User: The target is an SH3b domain-containing protein from Pseudomonadota, and this may be just one domain of it: MKKSFFAILFLLMIFSNHVSAQDTEGLFGSIGSNEVNVRVGPGTQYPISWVYKQKYWPVEAVAKHQGWYKIRDIDGEEGWIYGRFFSKTRYGIVYNPKEQTPVNMYKKRDGRRVILRFEHGALVRLRACELDICKVSYGKTKGWMQKKYLLNTQGIPSED
The binder is a minibinder of 75 residues: DSDGVKEVKIYAKGTKGFEELRELRKKLRKLKAEFEISTKAVTVKIDEKHPNYEEIKKEVDKVMKSSNVDVKEEN

Modelled complex:
């Protein structure tokens, strides 16, 4: 009945409560609006912890309660958002830890023709990922980016 | 009085700036600061009445001095 709150406080230490809590499906998605409050609990009565000011932030829905999702973001930080603001569309964050230069998007998977260049922190839609490369979209433009320069590519299926 | 409240927006430059803002977000969360985020920016409300004001100000000031960010302040 109310054991789920106590289990949340001991999340790292208590596997025995896995069966009794609302199932956490590990549903990957993104923030669906350009302003989304993240709250400490599932409801507007709970304080706001931080605010996403950018659509398409990658998040994982790890629990749900009465129309609210508990999300985990790329930094491992958790909080609650109203379910309407969760999108199932997968986005990756452009990131190159070894270089300060922009990251290329290529027209084809052969990596020869650059069609766009992204600053670090840009968001691209993940359409398909293979071993070393992903098919991505930015607005109406489709192309290929090296997987090593994209955060949040786990579980993206390959293109047939 | 509202004189003790400032808003600081910090923009990342390059990968090192992105990493510094990532670390700042983690610290602001632990300090229960009021902040807004995009992948390239953090906006922090620095309020003298906040219980953790001194540490929030310390962490924000540290990042503002970095060559890997640009800063916009409102007084």
């Amino acid at each position: 009945m109310k054991k789920s709150f106590f289990a949340i406080l001991f999340l790292l230490m208590i596997f025995s409560n896995h069966v009794s809590a609302q199932d956490t499906e590990g549903l990957f998605g993104s923030i669906g609006s350009n302003e989304v409050n993240v709250r400490v609990g599932p409801g507007t009565q709970y304080p706001i912890s931080w605010v996403y000011k950018q659509k398409y932030w990658p998040v994982e829905a790890v629990a749900k309660h009465q129309g609210w999702y508990k999300i985990r973001d790329i930094d491992g930080e958790e909080g609650w958002i109203y379910g309407r603001f969760f999108s199932k569309t997968r986005y990756g964050i452009v990131y190159n830890p070894k270089e300060q230069t922009p990251v290329n998007m290529y027209k084809k998977r052969d990596g020869r023709r650059v069609i766009l260049r992204f600053e670090h922190g840009a968001l691209v839609r993940l359409r398909a990922c293979e071993l070393d490369i992903c098919k991505v979209s930015y607005g109406k433009t489709k192309g290929w980016m090296q997987k090593k320069y994209l955060l949040n590519t786990q579980g993206i299926p390959s293109e047939d | 009085d509202s004189d003790g409240v400032k808003e600081v927006k910090i923009y990342a430059k390059g990968t090192k700036g992105f990493e510094e803002l990532r670390e700042l977000r983690k610290k602001l969360r632990k300090l229960k600061a009021e902040f807004e985020i995009s992948t390239k920016a953090v906006t922090v409300k620095i309020d003298e009445k906040h219980p953790n004001y001194e540490e929030i100000k310390k962490e924000v000031d540290k990042v503002m001095k970095s060559s890997n960010v640009d800063v916009k302040e409102e007084n």
Where does the binder sit, and what holds it there?

Model: It lies on a target surface lined with aromatic residues (W50, Y52, W57, Y95) and dotted with acids (D73, D75, E77, E99, E119). Two parts of the binder do the work. In its first helix, T15, F18 and E19 meet the target around Y95, while R22 and R25 pair with the target's D75. In its second strand, F35 and I37 line up with the target strand at V51 and K53 through backbone hydrogen bonds, and I37 also presses on W50, Y52 and W57. Beside that strand, T39 and K40 reach the target's G121 and E119. All of this is modelled: nobody has made or tested these binders, and every effect on binding is a prediction.

User: Start with the loop between helix and strand. Does A33T hurt or help the binder's predicted binding to the target?

Model: A33 is at the edge, coming near only the target's S49. The replacement is predicted to hurt, plainly but not drastically, so the working design keeps A33. T33 sits by S49 much as alanine did. Elsewhere, the binder's E34 gains contact with the target's I48 and T39 loses its packing on Q54. These small shifts don't really explain the result.

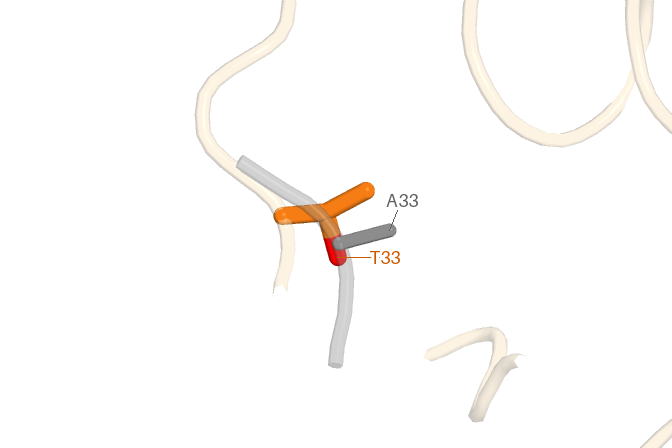
A33T in close-up, with the old side chain in gray and the new one in orange; no target residue is near enough to be drawn. Here and below, any dashes link polar atoms that lie close in one sampled model; only those that persist from model to model count as bonds in the text.

User: Now the start of the first helix. In what direction, if any, would T15E move binding to the target?

Model: T15 is busy. It packs on the target's Y95, N96, P97 and H120, and its side chain hydrogen-bonds to H120 and to the backbone of N96 and E99. Its own backbone bonds to Q100. The predicted move is downward, and steeply, so T15 stays. With E15 the model finds no dependable placement on the target. A likely reason is charge: glutamate brings a negative group close to the target's E99.

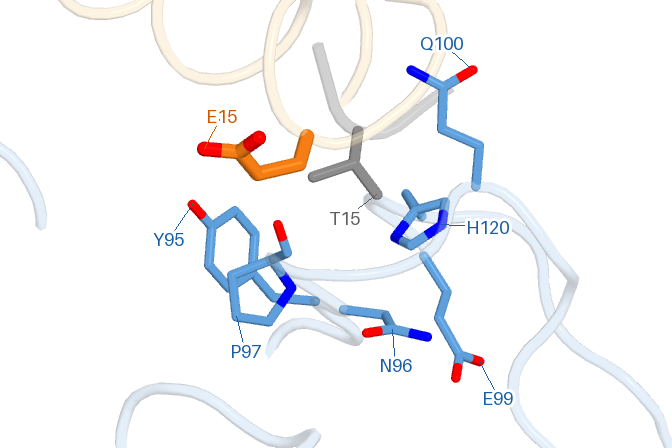
T15E in close-up, with the target's Y95, N96, P97, E99, Q100 and H120.

User: One helical turn along, would you expect E19T to help this binder engage the target?

Model: E19 both packs on the target's Y95 and hydrogen-bonds to it. No, the replacement should hinder engagement badly, according to the prediction, and E19 is kept. T19 still makes the hydrogen bond but loses the packing, and the binder's T39 no longer packs on Q54. Threonine is shorter, so it probably covers too little of the tyrosine.

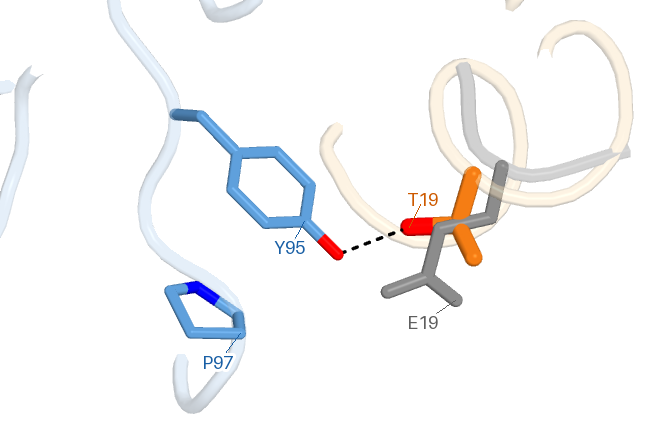
E19T in close-up, with the target's Y95 and P97.

User: Moving to the middle of the second strand, should I expect I37E to boost binding?

Model: I37 packs on the target's W50, Y52 and W57, while its backbone pairs with V51 and K53. No, expect a decline, and a large predicted one; the working design is unchanged. The model cannot place the E37 version reliably. Glutamate is charged, and it would have to sit among aromatic rings that suit a greasy side chain, which is probably the trouble.

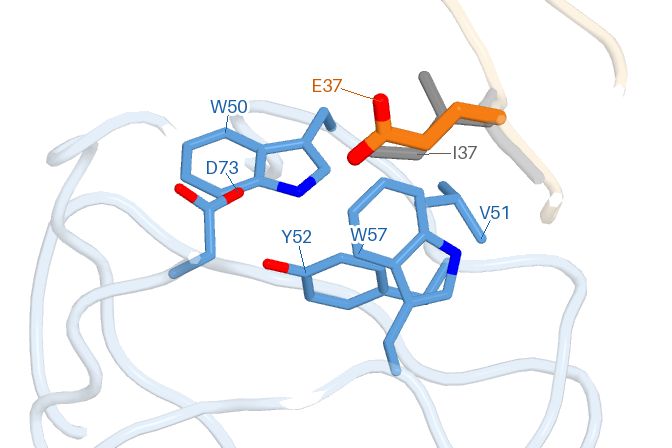
I37E in close-up, laid onto the earlier design's pose, with the target's W50, V51, Y52, W57 and D73.

User: What about three replacements at once: G14R, I37W and S38W? Do they hurt or help the binder's predicted binding?

Model: Before the change, G14 only comes near the target's Q100 and H120, I37 holds the aromatic patch, and S38 packs on Q54. Together the replacements are predicted to hurt severely, and none is kept. Yet the new side chains do make contact: R14 on Q100, W37 on the old aromatic patch plus D73, and W38 on K53 and Q54. Meanwhile the binder's E36 loses V51, and T39 loses its packing on Q54 and its hydrogen bond to the backbone of G121. Crowding by two large tryptophans may be to blame, but the round can't separate the three.

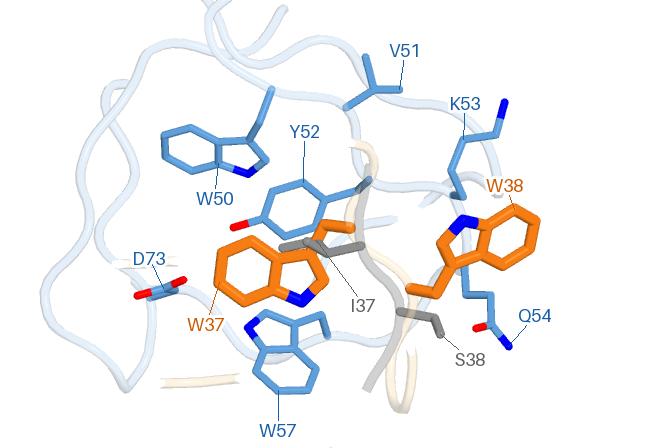
I37W and S38W in close-up, with the target's W50, V51, Y52, K53, Q54, W57 and D73.

User: T39 follows that strand. In what direction, if any, would T39Y move binding to the target?

Model: T39 packs on the target's Q54, W57, G121 and L123. Its side chain bonds to Q54 and to the backbone of G121, and its own backbone also bonds to Q54. The predicted direction is downward, by a clear margin, so T39 remains. Y39 keeps only the backbone bond to Q54. The binder's E36 gains a salt bridge with K53, but S38 lets go of Q54. Tyrosine is probably too bulky for a spot that threonine fills closely.

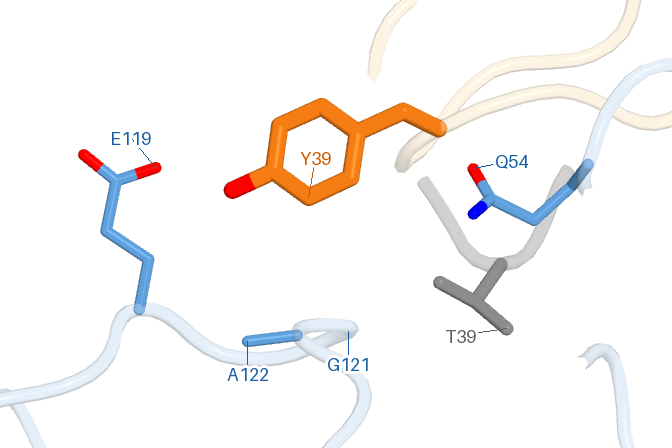
T39Y in close-up, with the old binder laid onto the new pose and the target's Q54, E119, G121 and A122.

User: Back to position 37 with something small and polar. Would you expect I37S to help this binder engage the target?

Model: I37 still has the same role, packing against W50, Y52 and W57 of the target. No, the model expects engagement to suffer greatly, and I37 stays. No trustworthy placement emerges for S37. Serine is small and polar, so it likely gives those aromatic residues little to pack against.

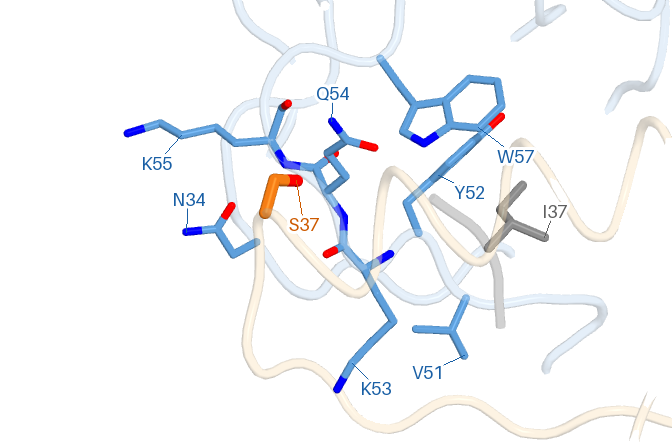
I37S in close-up, laid onto the earlier design's pose, with the target's N34, V51, Y52, K53, Q54, K55 and W57.

User: Then keep it nonpolar but small. Should I expect I37A to boost binding?

Model: This tests size more than polarity, against the same three aromatic residues of the target. No, expect a decline, again a large one by prediction, and again the working design holds. A37 has no dependable pose either. Alanine is nonpolar, so the likely shortfall is bulk.

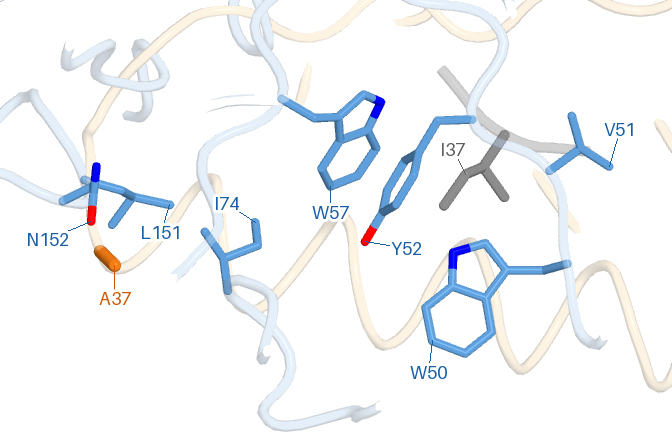
I37A in close-up, laid onto the earlier design's pose, with the target's W50, V51, Y52, W57, I74, L151 and N152.

User: On the helix again, does K16E hurt or help the binder's predicted binding to the target?

Model: K16 lies at the rim and only comes near the target's Q100. The replacement is predicted to hurt, to a moderate degree, so K16 is retained. Oddly, E16 gains a hydrogen bond to Q100. The contacts therefore don't explain the loss, and an added hydrogen bond is no guarantee of a better design.

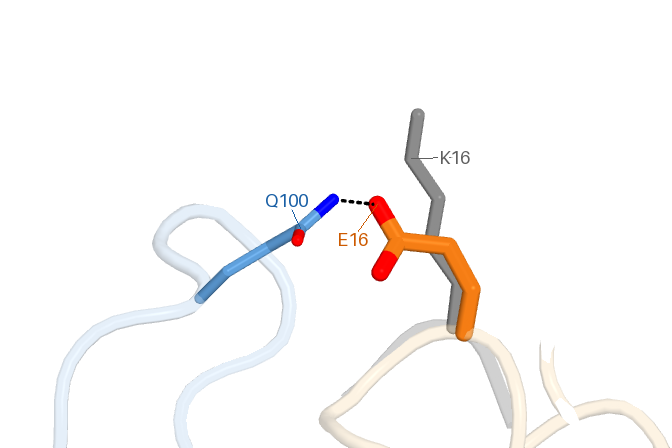
K16E in close-up, with the target's Q100.

User: Next door is T15, with its many contacts. In what direction, if any, would T15K move binding to the target?

Model: Those contacts are the packing on Y95, N96, P97 and H120 of the target and the hydrogen bonds around them. The predicted direction is upward, clearly, so K15 joins the working design. K15 packs on Y95, P97, E99, Q100 and H120, and its side chain bonds to the backbone of P97. It gives up threonine's other hydrogen bonds. Lysine's length and positive charge probably suit a site beside the target's E99, where glutamate did badly.

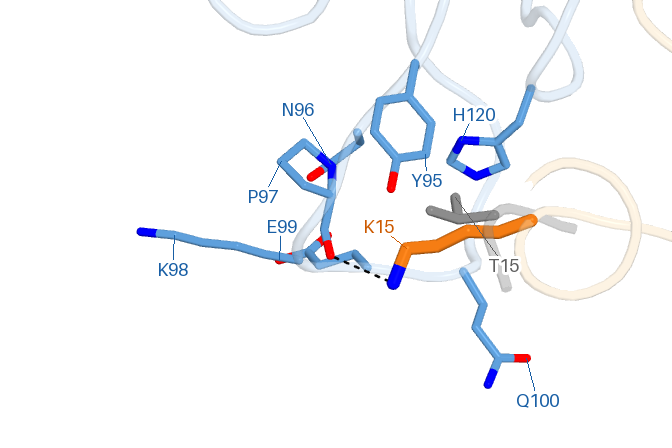
T15K in close-up, with the target's Y95, N96, P97, K98, E99, Q100 and H120.

User: With K15 in place, take K15M, K26E and I37K together. Would you expect them to help this binder engage the target?

Model: K15 has the contacts just described, K26 packs on the target's D75, and I37 sits on the aromatic patch. No, the three together should hinder engagement strongly, by prediction, and all are dropped. None of the new residues gets a reliable placement. Putting charge at 37 and an acid near D75 are both plausible faults, but the round can't apportion blame.

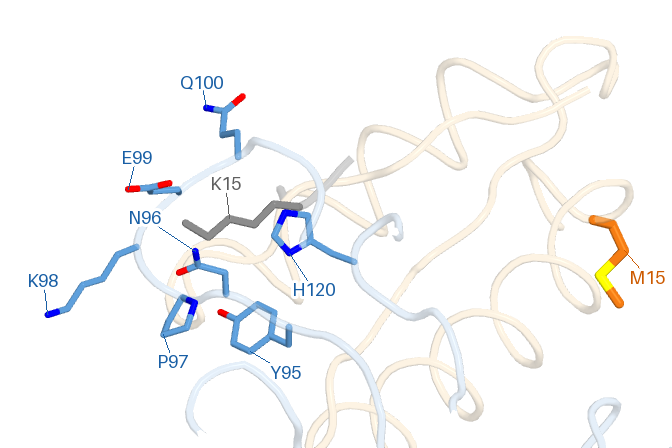
K15M in close-up, laid onto the earlier design's pose, with the target's Y95, N96, P97, K98, E99, Q100 and H120.

User: Should I expect I37P to boost binding?

Model: I37 contributes its backbone here as well as its side chain, pairing with the target's V51 and K53. No, expect a decline, predicted to be large, and I37 is kept. The model offers no firm pose for P37. Proline has no backbone N–H and a rigid ring, so it probably suits a paired strand poorly.

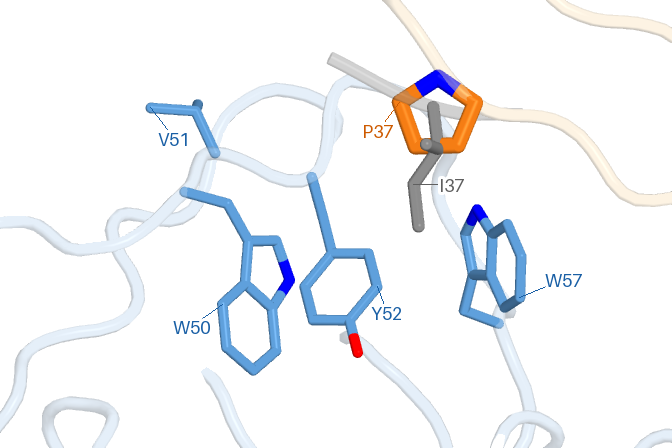
I37P in close-up, with the target's W50, V51, Y52 and W57.

User: Another trio: F18A, E19R and I37F. Do they hurt or help the binder's predicted binding to the target?

Model: F18 packs on the target's I93, Y95, H120 and G121; E19 packs on and bonds to Y95; I37 covers W50, Y52 and W57. As a set, the replacements are predicted to hurt heavily, so the working design doesn't change. All three new residues lack a dependable placement. Cutting phenylalanine to alanine removes much greasy surface, a possible cause, but nothing here isolates it.

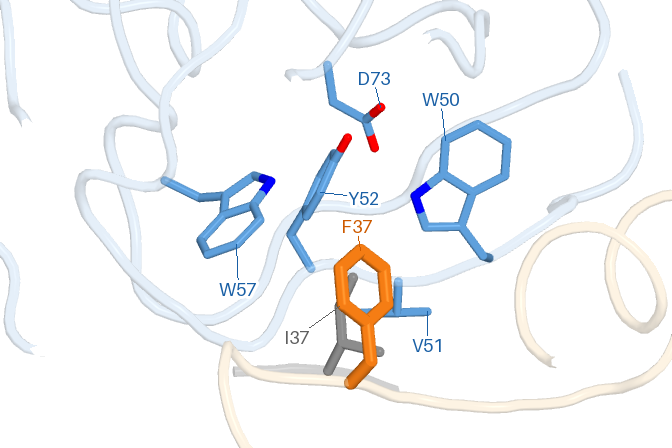
I37F in close-up, with the target's W50, V51, Y52, W57 and D73.

User: What of the helix's arginines? In what direction, if any, would R25H move binding to the target?

Model: R25 packs on the target's W57 and forms a salt bridge with D75. The predicted move is downward, distinct but not extreme, and R25 stays. H25 merely comes near D73 and D75. The binder's K26 takes up a salt bridge with D75, while T39 loses I93. Histidine is shorter and often uncharged, so it is probably a weaker partner for the acids.

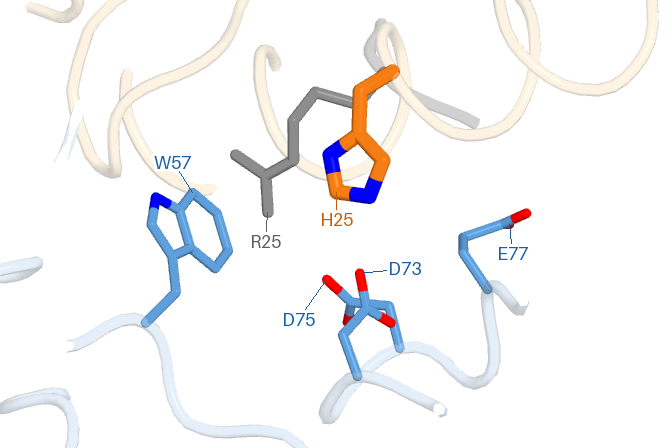
R25H in close-up, with the target's W57, D73, D75 and E77.

User: Would you expect R22E to help this binder engage the target?

Model: R22 packs on the target's D75 and forms a salt bridge with it. No, the prediction is that engagement would be badly hindered, so R22 is kept. E22 has no reliable pose. The likely reason is simple: the replacement sets one acid against another.

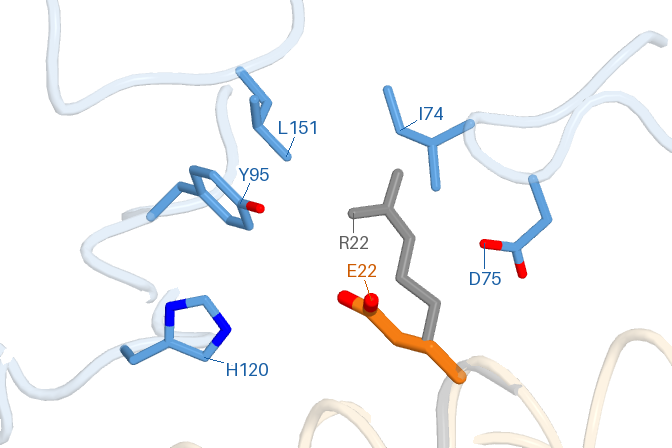
R22E in close-up, with the target's I74, D75, Y95, H120 and L151.

User: Beside position 37, should I expect E36N to boost binding?

Model: E36 packs on the target's V51 and K53. No, expect a decline, and the predicted drop is large; E36 remains. N36 keeps K53 but loses V51, and a new salt bridge between the binder's R29 and the target's D75 doesn't make up for it. Asparagine is shorter and neutral, so it probably serves less well next to a lysine.

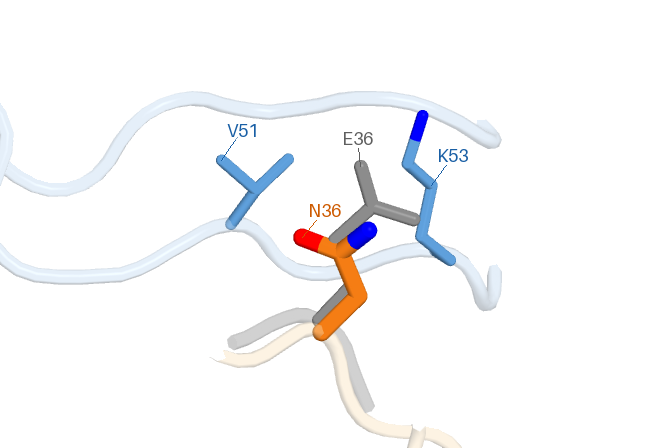
E36N in close-up, with the target's V51 and K53.

User: One more set: R29Y, A33P and I37V. Do they hurt or help the binder's predicted binding to the target?

Model: R29, on the helix, packs on the target's W50 and E77 and forms a salt bridge with D73. A33 only comes near S49, and I37 has its usual aromatic contacts and backbone pairing. Together the replacements are predicted to help, clearly, and all three enter the working design. Y29 packs on W50, D75 and E77 and hydrogen-bonds to D73 and D75. P33 is still just near S49. V37 keeps the backbone pairing, Y52 and W57, but not W50, and the binder's K26 loses D75. Tyrosine's mix of aromatic ring and hydroxyl plausibly suits this spot, though the gain can't be assigned to any one of the three.

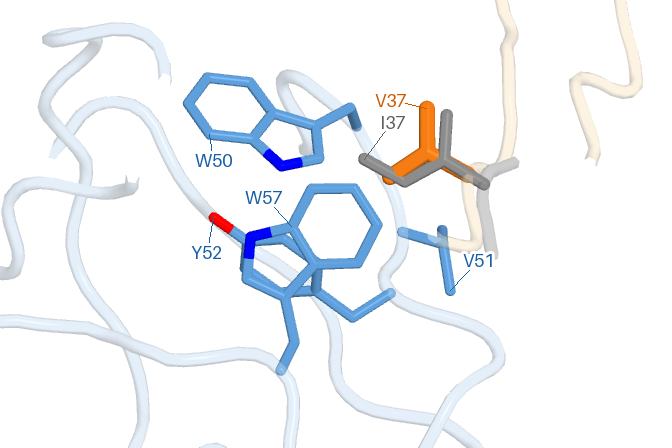
I37V in close-up, with the target's W50, V51, Y52 and W57.

User: So where does the working design end up?

Model: It carries T15K, R29Y, A33P and I37V, is the best of all the designs here, and is predicted to be far better than the start: DSDGVKEVKIYAKGKKGFEELRELRKKLYKLKPEFEVSTKAVTVKIDEKHPNYEEIKKEVDKVMKSSNVDVKEEN

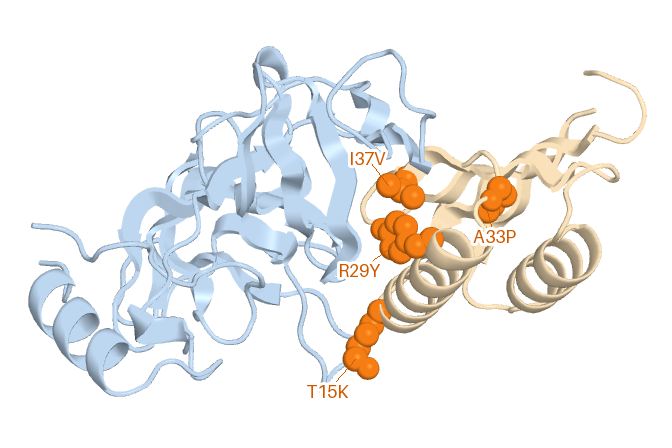
The whole final complex, with the target in pale blue, the binder in pale orange, and the side chains at K15, Y29, P33 and V37 as orange spheres.

User: What does this target want from a binder, then?

Model: The predictions favor a branched, greasy residue at binder position 37, against the target's Y52 and W57. Isoleucine works and valine is tolerated in a winning set, whereas alanine, serine, glutamate and proline each fail alone. Lysine, tryptophan and phenylalanine failed only in company, so they are less certain.

On the helix, they favor positive charge facing the target's acids: lysine at 15, near E99, and arginine at 22 and 25, near D75. Avoid glutamate at 15, 16 or 22, though at 16 the reason is unclear. Position 19 wants glutamate rather than threonine against Y95. Tyrosine at 29 looks promising among W50, D73, D75 and E77, but it was never tried alone.

Around the strand, keep glutamate at 36, beside K53, and compact threonine at 39, where tyrosine loses most contacts. F18, F35 and K40 also carry modelled contacts, but no replacement tests any of them alone. At 33, threonine looks unfavorable, and proline's own effect is unknown. Above all, weigh fit and charge over the number of contacts: K16E gains a hydrogen bond and is still predicted to be worse.